# Antibody contacts on a helix and strand of sporulation initiation phosphotransferase F

This site on sporulation initiation phosphotransferase F, from Flavobacteriaceae, poses a problem of mixed chemistry. A helix displays nonpolar side chains beside lysine and arginine, with a strand and several acidic residues nearby. A binder must cover the greasy surface while leaving charged and polar groups either partnered or in water.

Target sequence: MTINTICIIDDDPIFVFGSKILLRNNSFASDYLICQNGKEALDVITPLIESEESLPEVIFLDLNMPIMDGWEFLDEFGKLSEENNIRIYILSSSVDSRDIERAKNYGMVNGFIAKPLTDAKIKELAQEIEG

Starting antibody Fv: VH: EVQLEESGPELVKPGASVKISCKASGYSFTYSWINWLRQKPGQGLEWIGWVANSLKYYNEKFKDKATLTADTSSSIVYMHLSSLTSDDNAVYFCTRERSMDYLDYWGEGTLLTVSS VL: DILMTQTPLSLPVSLGDQASISCRSSQSLQPDILSNYIEWYLQKPGQSPTLLIYKASNRYSGVPDRFSGSGSGTDFTLKISRVEAEDLGVYYCFQSLSLPYTFGAGTKLEVK

Structure prediction before any mutation:
Amino acid sequence: MTINTICIIDDDPIFVFGSKILLRNNSFASDYLICQNGKEALDVITPLIESEESLPEVIFLDLNMPIMDGWEFLDEFGKLSEENNIRIYILSSSVDSRDIERAKNYGMVNGFIAKPLTDAKIKELAQEIEG
Amino acid sequence: EVQLEESGPELVKPGASVKISCKASGYSFTYSWINWLRQKPGQGLEWIGWVANSLKYYNEKFKDKATLTADTSSSIVYMHLSSLTSDDNAVYFCTRERSMDYLDYWGEGTLLTVSS
Amino acid sequence: DILMTQTPLSLPVSLGDQASISCRSSQSLQPDILSNYIEWYLQKPGQSPTLLIYKASNRYSGVPDRFSGSGSGTDFTLKISRVEAEDLGVYYCFQSLSLPYTFGAGTKLEVK
């Protein structure tokens, strides 16, 4: 495993728990940062960037969340100074061509994944990241 | 060294509420899940729920009794128990879930006594 | 909910005896061939529980090698090869595969 830490940004605790089990079963990462909305995620990640401490290498980002949704997170995250290789994958409960097209406007987004995560998708992502 | 420090024993009257704290130290709180459990006198362990930063999940049995919150900046998790009765007499534990699989560090427990 | 059934509920032993505790789950705790989401904890009198075994058979750091866990799927066993005084207390099995997390009822290990 080349991925040490990931972040899951999602307000659904059932989905987060299921994804945790599935990712862990595939040895995808060693540590998991959980945030329930974009605001919490920014509040947690911004200090990690500034202190050069353990940053998540992959972010799984839900679009529909209270307080700060996934799009608002991407807007704010894009304003941060970046010299790291954080990969962002958008998770969506439905395949909406408008959302897919909108996602293409965000250079930091590495992919768009339909929920739920699957064993096959996780293995595909691991291969893509390792190269 | 990893430590979970729970607030001290509580003696309260029926109908009251109580807020129990669990302060974590010796590790990065950002990456941990904190679980809460109950143990009634002479009985086994029951899982109440977990909190990961602000995300929470409750055992259905406790959803109307317990409310979990976290102050990530101070590394403290709180459990609020409402509408207390003698059925709530127990020791309440907080415990850290290590890397998604096991409960490796435990608080000393908070004894709650609801007396008439 | 996954039910965790421990047997026996009380286990009197002489010090130096072997002890064996069984835990059966109402559903498989093995989502794949590699992992069983079951743990064993010991609670000594007046103390908090402490982790002994995770993933069915792995001893947690500092746990003596007289403790061993085995089993898969729905049937699991904790063995103590030579019971010592510090091993007395209540043993719990615990599953972390499905919410809500659930414990067995406990097995009290005590001197005859």

All structures and outcomes here are computed rather than measured, so read every effect on binding as a prediction. H: and L: mark the antibody's heavy and light chains, target residues have no prefix, and numbering is sequential along each chain. Each design is compared with the parent, the best design up to that point.

## CDR-H2 and the contacts along the helix

The first design changes H:Leu55 to Asp in CDR-H2, and computed binding goes down sharply. The leucine lies against Asp11, Pro13, Val16 and Ile34. The variant cannot be placed reliably, but a carboxylate probably suits neither the nonpolar neighbors nor Asp11.

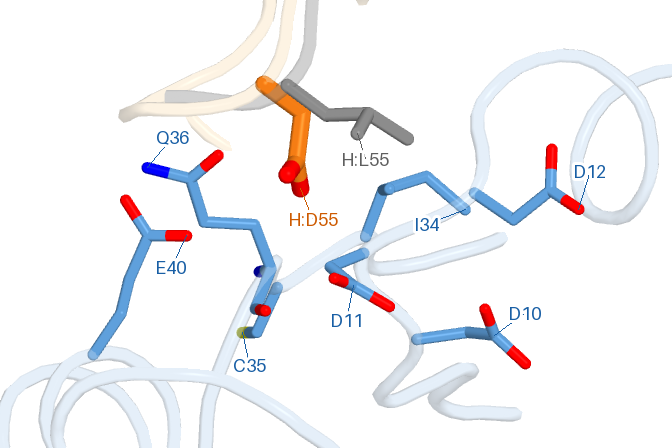
H:Leu55 to Asp is overlaid on the parent's pose near Asp11, Ile34 and Gln36, with the old side chain gray, the new one orange and target residues blue. Here and below, any dashes link polar atoms that lie close in one sampled model; the description keeps to bonds found in a majority of the models.

Pairing H:Trp50 to Gln with L:Ser96 to Met is predicted to be very damaging. In the parent, the tryptophan rests on Pro13, while the CDR-L3 serine grazes Phe17 and Ile21. No dependable complex emerges, and either lost aromatic surface or added bulk could be responsible.

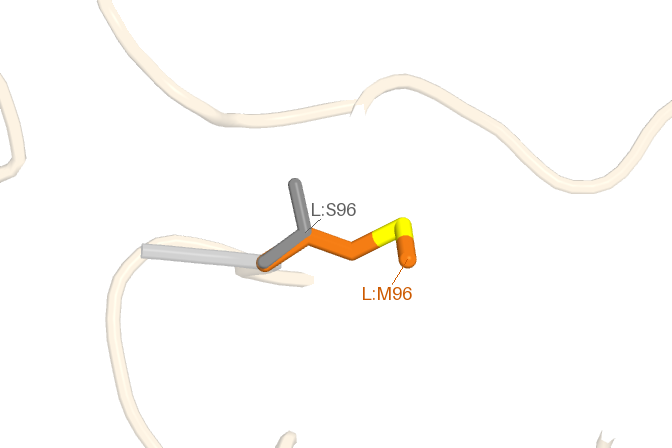
L:Ser96 to Met is overlaid on the parent's pose, with no target residue close enough to draw.

For H:Ser54 to Leu, H:Glu97 to Gln and L:Leu99 to Lys together, the predicted effect is strongly negative. The original residues supply hydrogen bonds to Glu40, a salt bridge to Lys20 and nonpolar contact with Phe17, respectively. Each edit removes the matching side-chain chemistry, although the new geometry is uncertain and their effects cannot be separated.

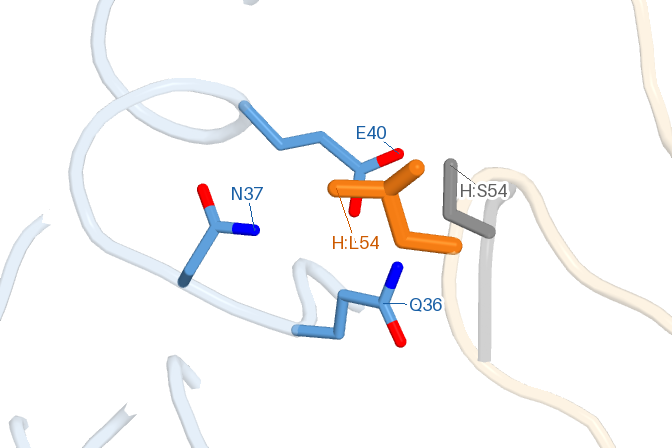
H:Ser54 to Leu is laid onto the parent's pose beside Gln36, Asn37 and Glu40.

Another design combines H:Trp33 to Tyr, H:Tyr57 to Gly and L:Tyr37 to Phe, and computed binding falls steeply. H:Trp33 spans Val16, Phe17, Lys20 and Ile34, H:Tyr57 covers Pro13 and Ile14, and L:Tyr37 meets Ile21 and hydrogen-bonds to Asn25. Reduced coverage of the helix is a plausible cause, though there is no trustworthy pose to confirm it.

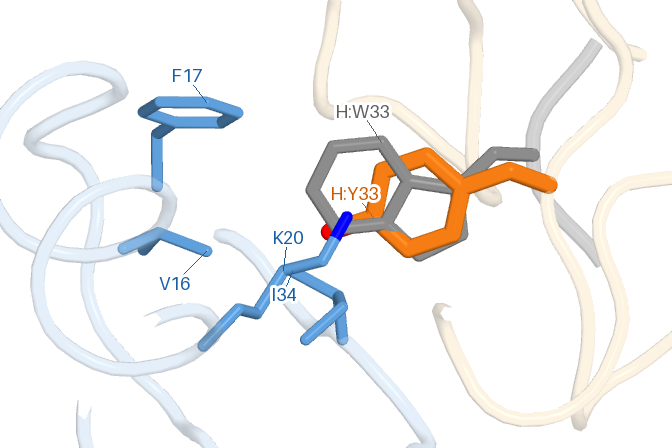
H:Trp33 to Tyr is shown with Val16, Phe17, Lys20 and Ile34.

H:Leu55 to Tyr, on its own, is predicted to be highly damaging and leaves the binding mode unresolved. Since aspartate also fares badly, the space between Pro13, Val16 and Ile34 appears to favor a medium-sized aliphatic group over a charge or a long ring.

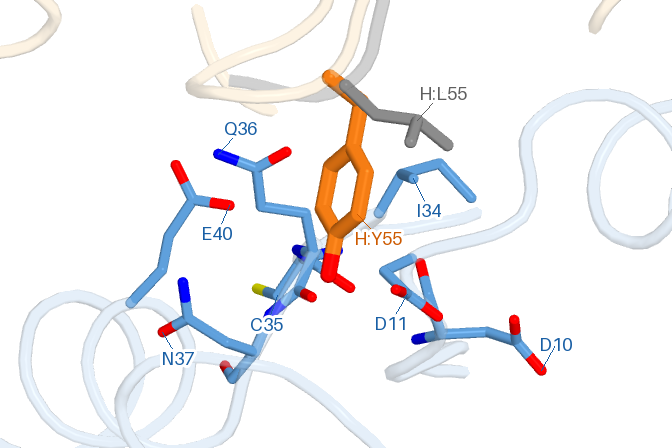
H:Leu55 to Tyr is superimposed on the parent's pose near Asp11, Ile34 and Gln36.

With H:Ser54 to Asn, H:Ser99 to Asn and L:Tyr37 to Arg, computed binding drops far below the parent's. The serines originally hydrogen-bond to Glu40 and, through the H:Ser99 backbone, to Arg24. The new contacts cannot be assigned, but asparagine may upset that geometry, and arginine may be a poor substitute for a ring against Ile21.

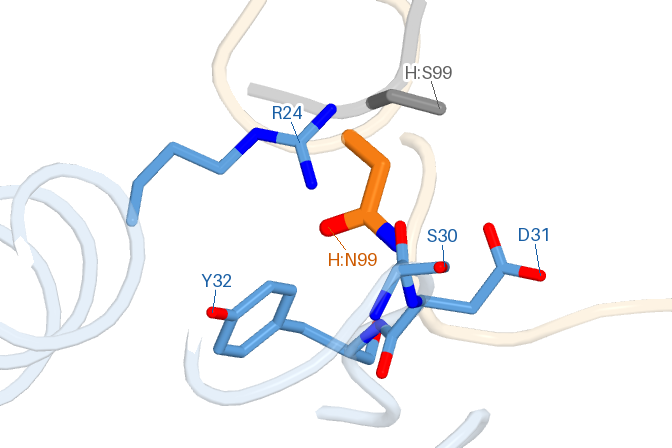
H:Ser99 to Asn is overlaid on the parent's pose among Arg24, Ser30, Asp31 and Tyr32.

L:Ser96 to Lys is predicted to be tolerated, without a gain, so the parent stays. Like serine, lysine only brushes Phe17 and Ile21, suggesting a peripheral position. Elsewhere, H:Thr30 reaches Val44, L:Tyr37 loses its packing against Asn25, and L:Asp32 approaches the similarly charged Asp119.

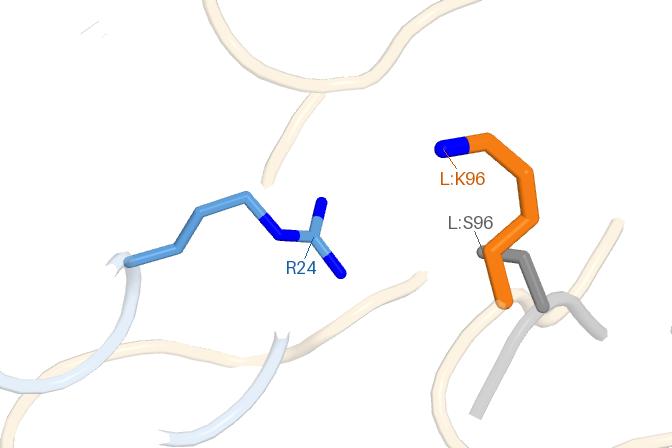
L:Ser96 to Lys is shown near Arg24.

Changing H:Ala52 to Ile, H:Leu55 to Tyr and H:Tyr57 to Lys has a large negative predicted effect. These CDR-H2 residues originally cover a patch that includes Pro13, Ile14 and Ile34, and the variant finds no convincing placement. The tyrosine edit is already damaging alone, so little can be learned about the other two.

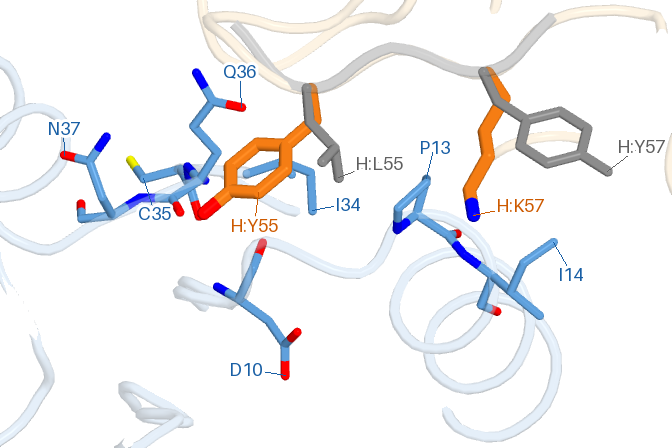
H:Leu55 to Tyr and H:Tyr57 to Lys are laid onto the parent's pose near Pro13, Ile14 and Ile34.

## The heavy-chain loops around the target strand

H:Thr30 to Pro, in CDR-H1, is predicted to be advantageous, and this design becomes the parent. Threonine contacts Leu33 on the strand, whereas proline contacts Val44 on a neighboring helix. Removing a hydroxyl from these nonpolar surroundings may help, as may a shift in how the loop sits.

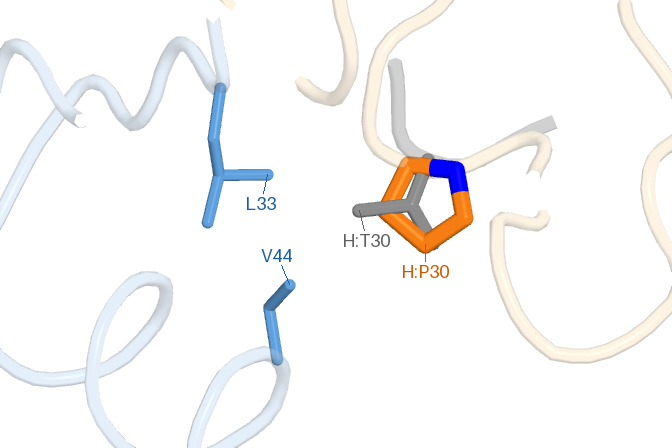
H:Thr30 to Pro is shown with Leu33 and Val44.

When H:Arg98 to Ser accompanies H:Ser99 to Leu in CDR-H3, computed binding goes down. In this parent, the arginine forms a salt bridge with Asp31, and H:Ser99 hydrogen-bonds to Arg24 and the Ser30 backbone. Afterward, H:Ser98 has no persistent contact and the leucine lies along Ala29 through Tyr32. In this setting, the new packing apparently does not repay the lost polar interactions.

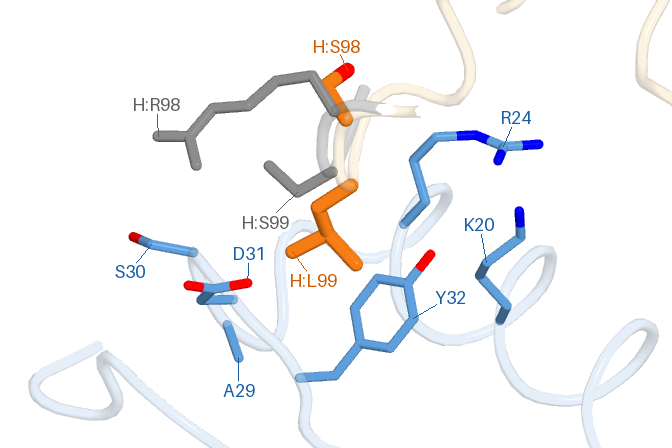
H:Arg98 to Ser and H:Ser99 to Leu appear with Arg24, Ser30, Asp31 and Tyr32.

A design with H:Ser54 to Lys and H:Lys56 to Tyr is predicted to be severely damaging. The new lysine touches Glu40 but loses serine's hydrogen bonds to it and the contact with Gln36. Position H:56 stays at the fringe of Pro13, and H:Trp50 gains Phe17. The lost bonds are the likelier cause, and placing a positive charge beside an acid does not guarantee a salt bridge.

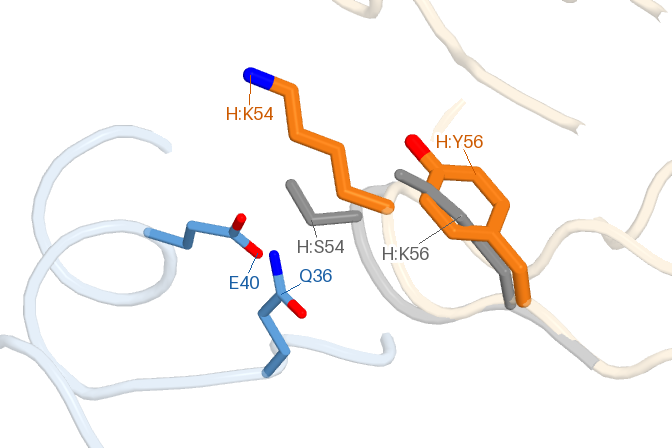
H:Ser54 to Lys and H:Lys56 to Tyr are shown with Gln36 and Glu40.

For H:Tyr31 to Leu, the predicted effect is negative. Tyrosine contacts Thr5, Asp31, Tyr32 and Leu33 and hydrogen-bonds to the backbone of target Ser54, while leucine holds no lasting contact. H:Phe29 picks up Thr5, Leu33 and Leu48 as H:Pro30 leaves Val44, but this rearrangement seems insufficient to replace the ring and its hydroxyl.

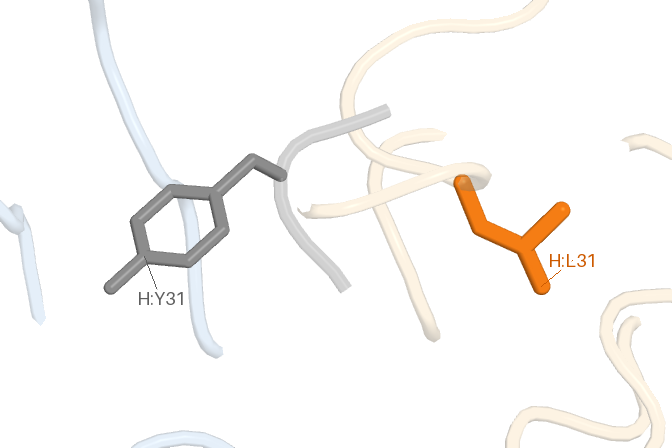
H:Tyr31 to Leu is shown with the parent laid onto the new pose and no target residue close enough to draw.

H:Pro30 to Ala leaves computed binding about level, and proline is retained. Alanine only skims Leu33 and Val44, while H:Ser99 gains contact with Ser30. This suggests that the earlier benefit depends more on replacing threonine than on proline's ring.

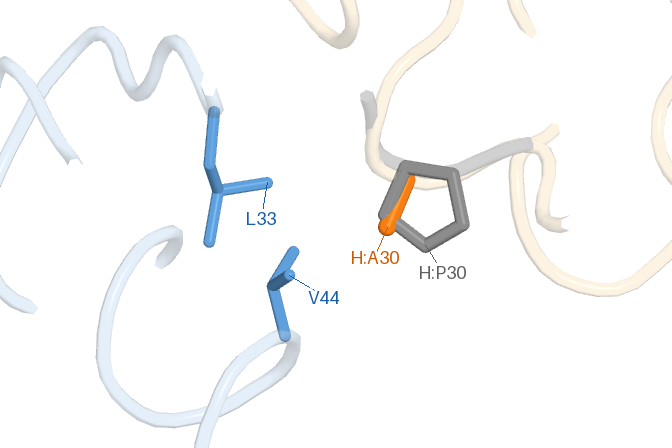
H:Pro30 to Ala appears beside Leu33 and Val44.

## CDR-H3 and the light-chain side

H:Ser99 to Trp is predicted to be damaging. Tryptophan spreads over Arg24 and Ala29 through Tyr32 and keeps a hydrogen bond to the Ser30 backbone, but the backbone bond to Arg24 disappears. Broader contact brings no benefit here, perhaps because the loop accommodates such a large, rigid group poorly.

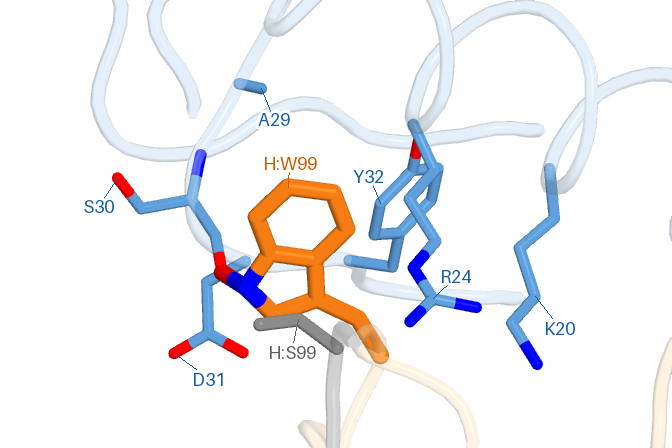
H:Ser99 to Trp is shown among Arg24, Ala29, Ser30 and Tyr32.

Together, H:Tyr57 to Ile, L:Ser35 to Asn and L:Leu99 to Met send computed binding down sharply. In the parent, the tyrosine covers Pro13 and Ile14, the serine just reaches Asn25, and the leucine meets Phe17. With no reliable model of the variant, the cause remains open, though poorer fit at the start of the helix is plausible.

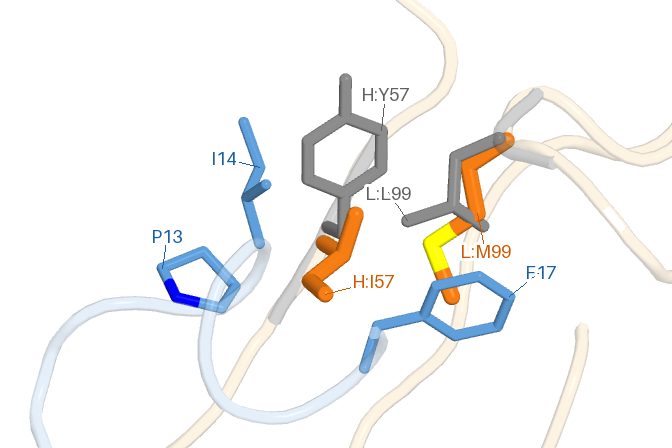
H:Tyr57 to Ile and L:Leu99 to Met are overlaid on the parent's pose near Pro13, Ile14 and Phe17.

For H:Ser99 to Leu, H:Met100 to Gln and H:Tyr102 to Gly, the predicted effect is positive, and all three edits carry forward. Leucine trades serine's hydrogen bonds for packing against Lys20, Leu23, Arg24 and Ala29 through Tyr32. Where methionine hardly reaches Arg24, glutamine lies against it and hydrogen-bonds to the Ala29 backbone. Neither residue at H:102 steadily touches the target.

Elsewhere, L:Glu39 gains a salt bridge to Arg24, L:Tyr37 bonds to the Ile21 backbone and H:Trp33 reaches Tyr32, while H:Tyr31 loses its bond to target Ser54. Glycine may let CDR-H3 settle so that leucine reaches the helix, but no single edit can be credited.

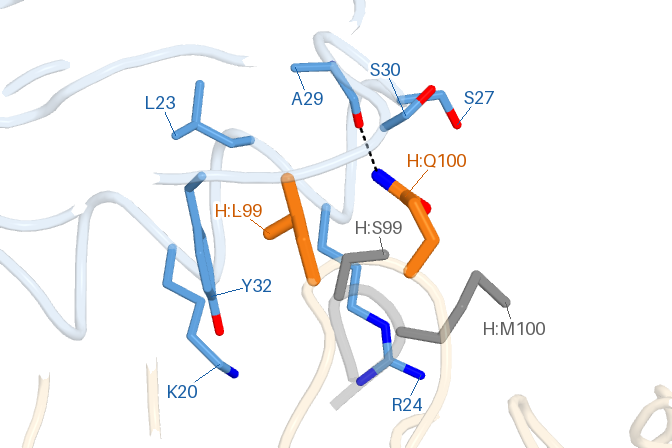
H:Ser99 to Leu and H:Met100 to Gln appear with Leu23, Arg24, Ala29 and Tyr32.

With H:Arg98 to Ser and L:Tyr37 to Phe, computed binding goes up, and both edits are kept. Serine gives up the Asp31 salt bridge and only grazes Tyr32. Phenylalanine still covers Ile21, Arg24 and Asn25 without tyrosine's hydrogen bonds. New bonds join the H:Glu97 backbone to Tyr32 and L:Lys55 to the Arg24 backbone, while H:Leu99 leaves Lys20. Each edit appears earlier in a damaging combination, so their value may depend on the remodeled CDR-H3, or their earlier partners may have caused the harm.

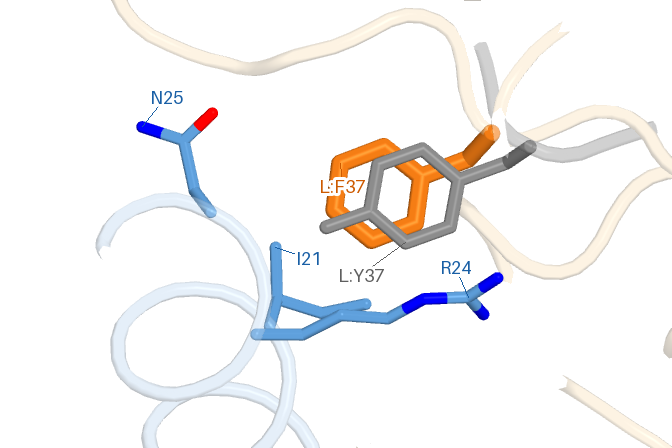
L:Tyr37 to Phe is shown with Ile21, Arg24 and Asn25.

## The whole interface

This design is the best overall, with predicted binding far better than the start. It carries H:Thr30 to Pro, H:Arg98 to Ser, H:Ser99 to Leu, H:Met100 to Gln, H:Tyr102 to Gly and L:Tyr37 to Phe.

Final sequence: VH: EVQLEESGPELVKPGASVKISCKASGYSFPYSWINWLRQKPGQGLEWIGWVANSLKYYNEKFKDKATLTADTSSSIVYMHLSSLTSDDNAVYFCTRESLQDGLDYWGEGTLLTVSS VL: DILMTQTPLSLPVSLGDQASISCRSSQSLQPDILSNFIEWYLQKPGQSPTLLIYKASNRYSGVPDRFSGSGSGTDFTLKISRVEAEDLGVYYCFQSLSLPYTFGAGTKLEVK

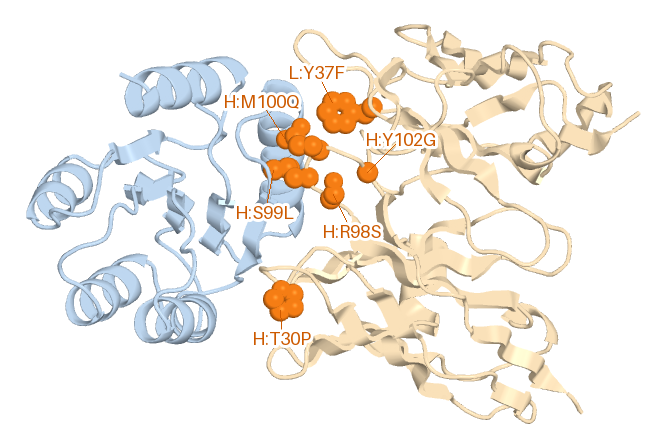
The final complex shows the target in pale blue and the binder in pale orange, with side chains that differ from the start as orange spheres.

The predictions favor nonpolar coverage of the helix and strand: H:Trp33 bridging both, leucine at H:55, aromatics at H:50 and H:57 over Pro13, and tyrosine at H:31 against Leu33. On the light chain, L:Leu99 and L:Tyr101 cover Phe17, and a ring at L:37 covers Ile21. Of these positions, only H:55 and H:31 are tested by single edits. Proline or alanine suits H:30.

Around that core, the favored models pair a small hydroxyl at H:54 with Glu40, H:Glu97 with Lys20, and L:Glu39 with Arg24. In CDR-H3, they favor H:Leu99, H:Gln100 and H:Gly102 as a set. They argue against aspartate or tyrosine at H:55, leucine at H:31 and tryptophan at H:99, and, less directly, against enlarging H:Ser54 or stripping the aromatics over Pro13.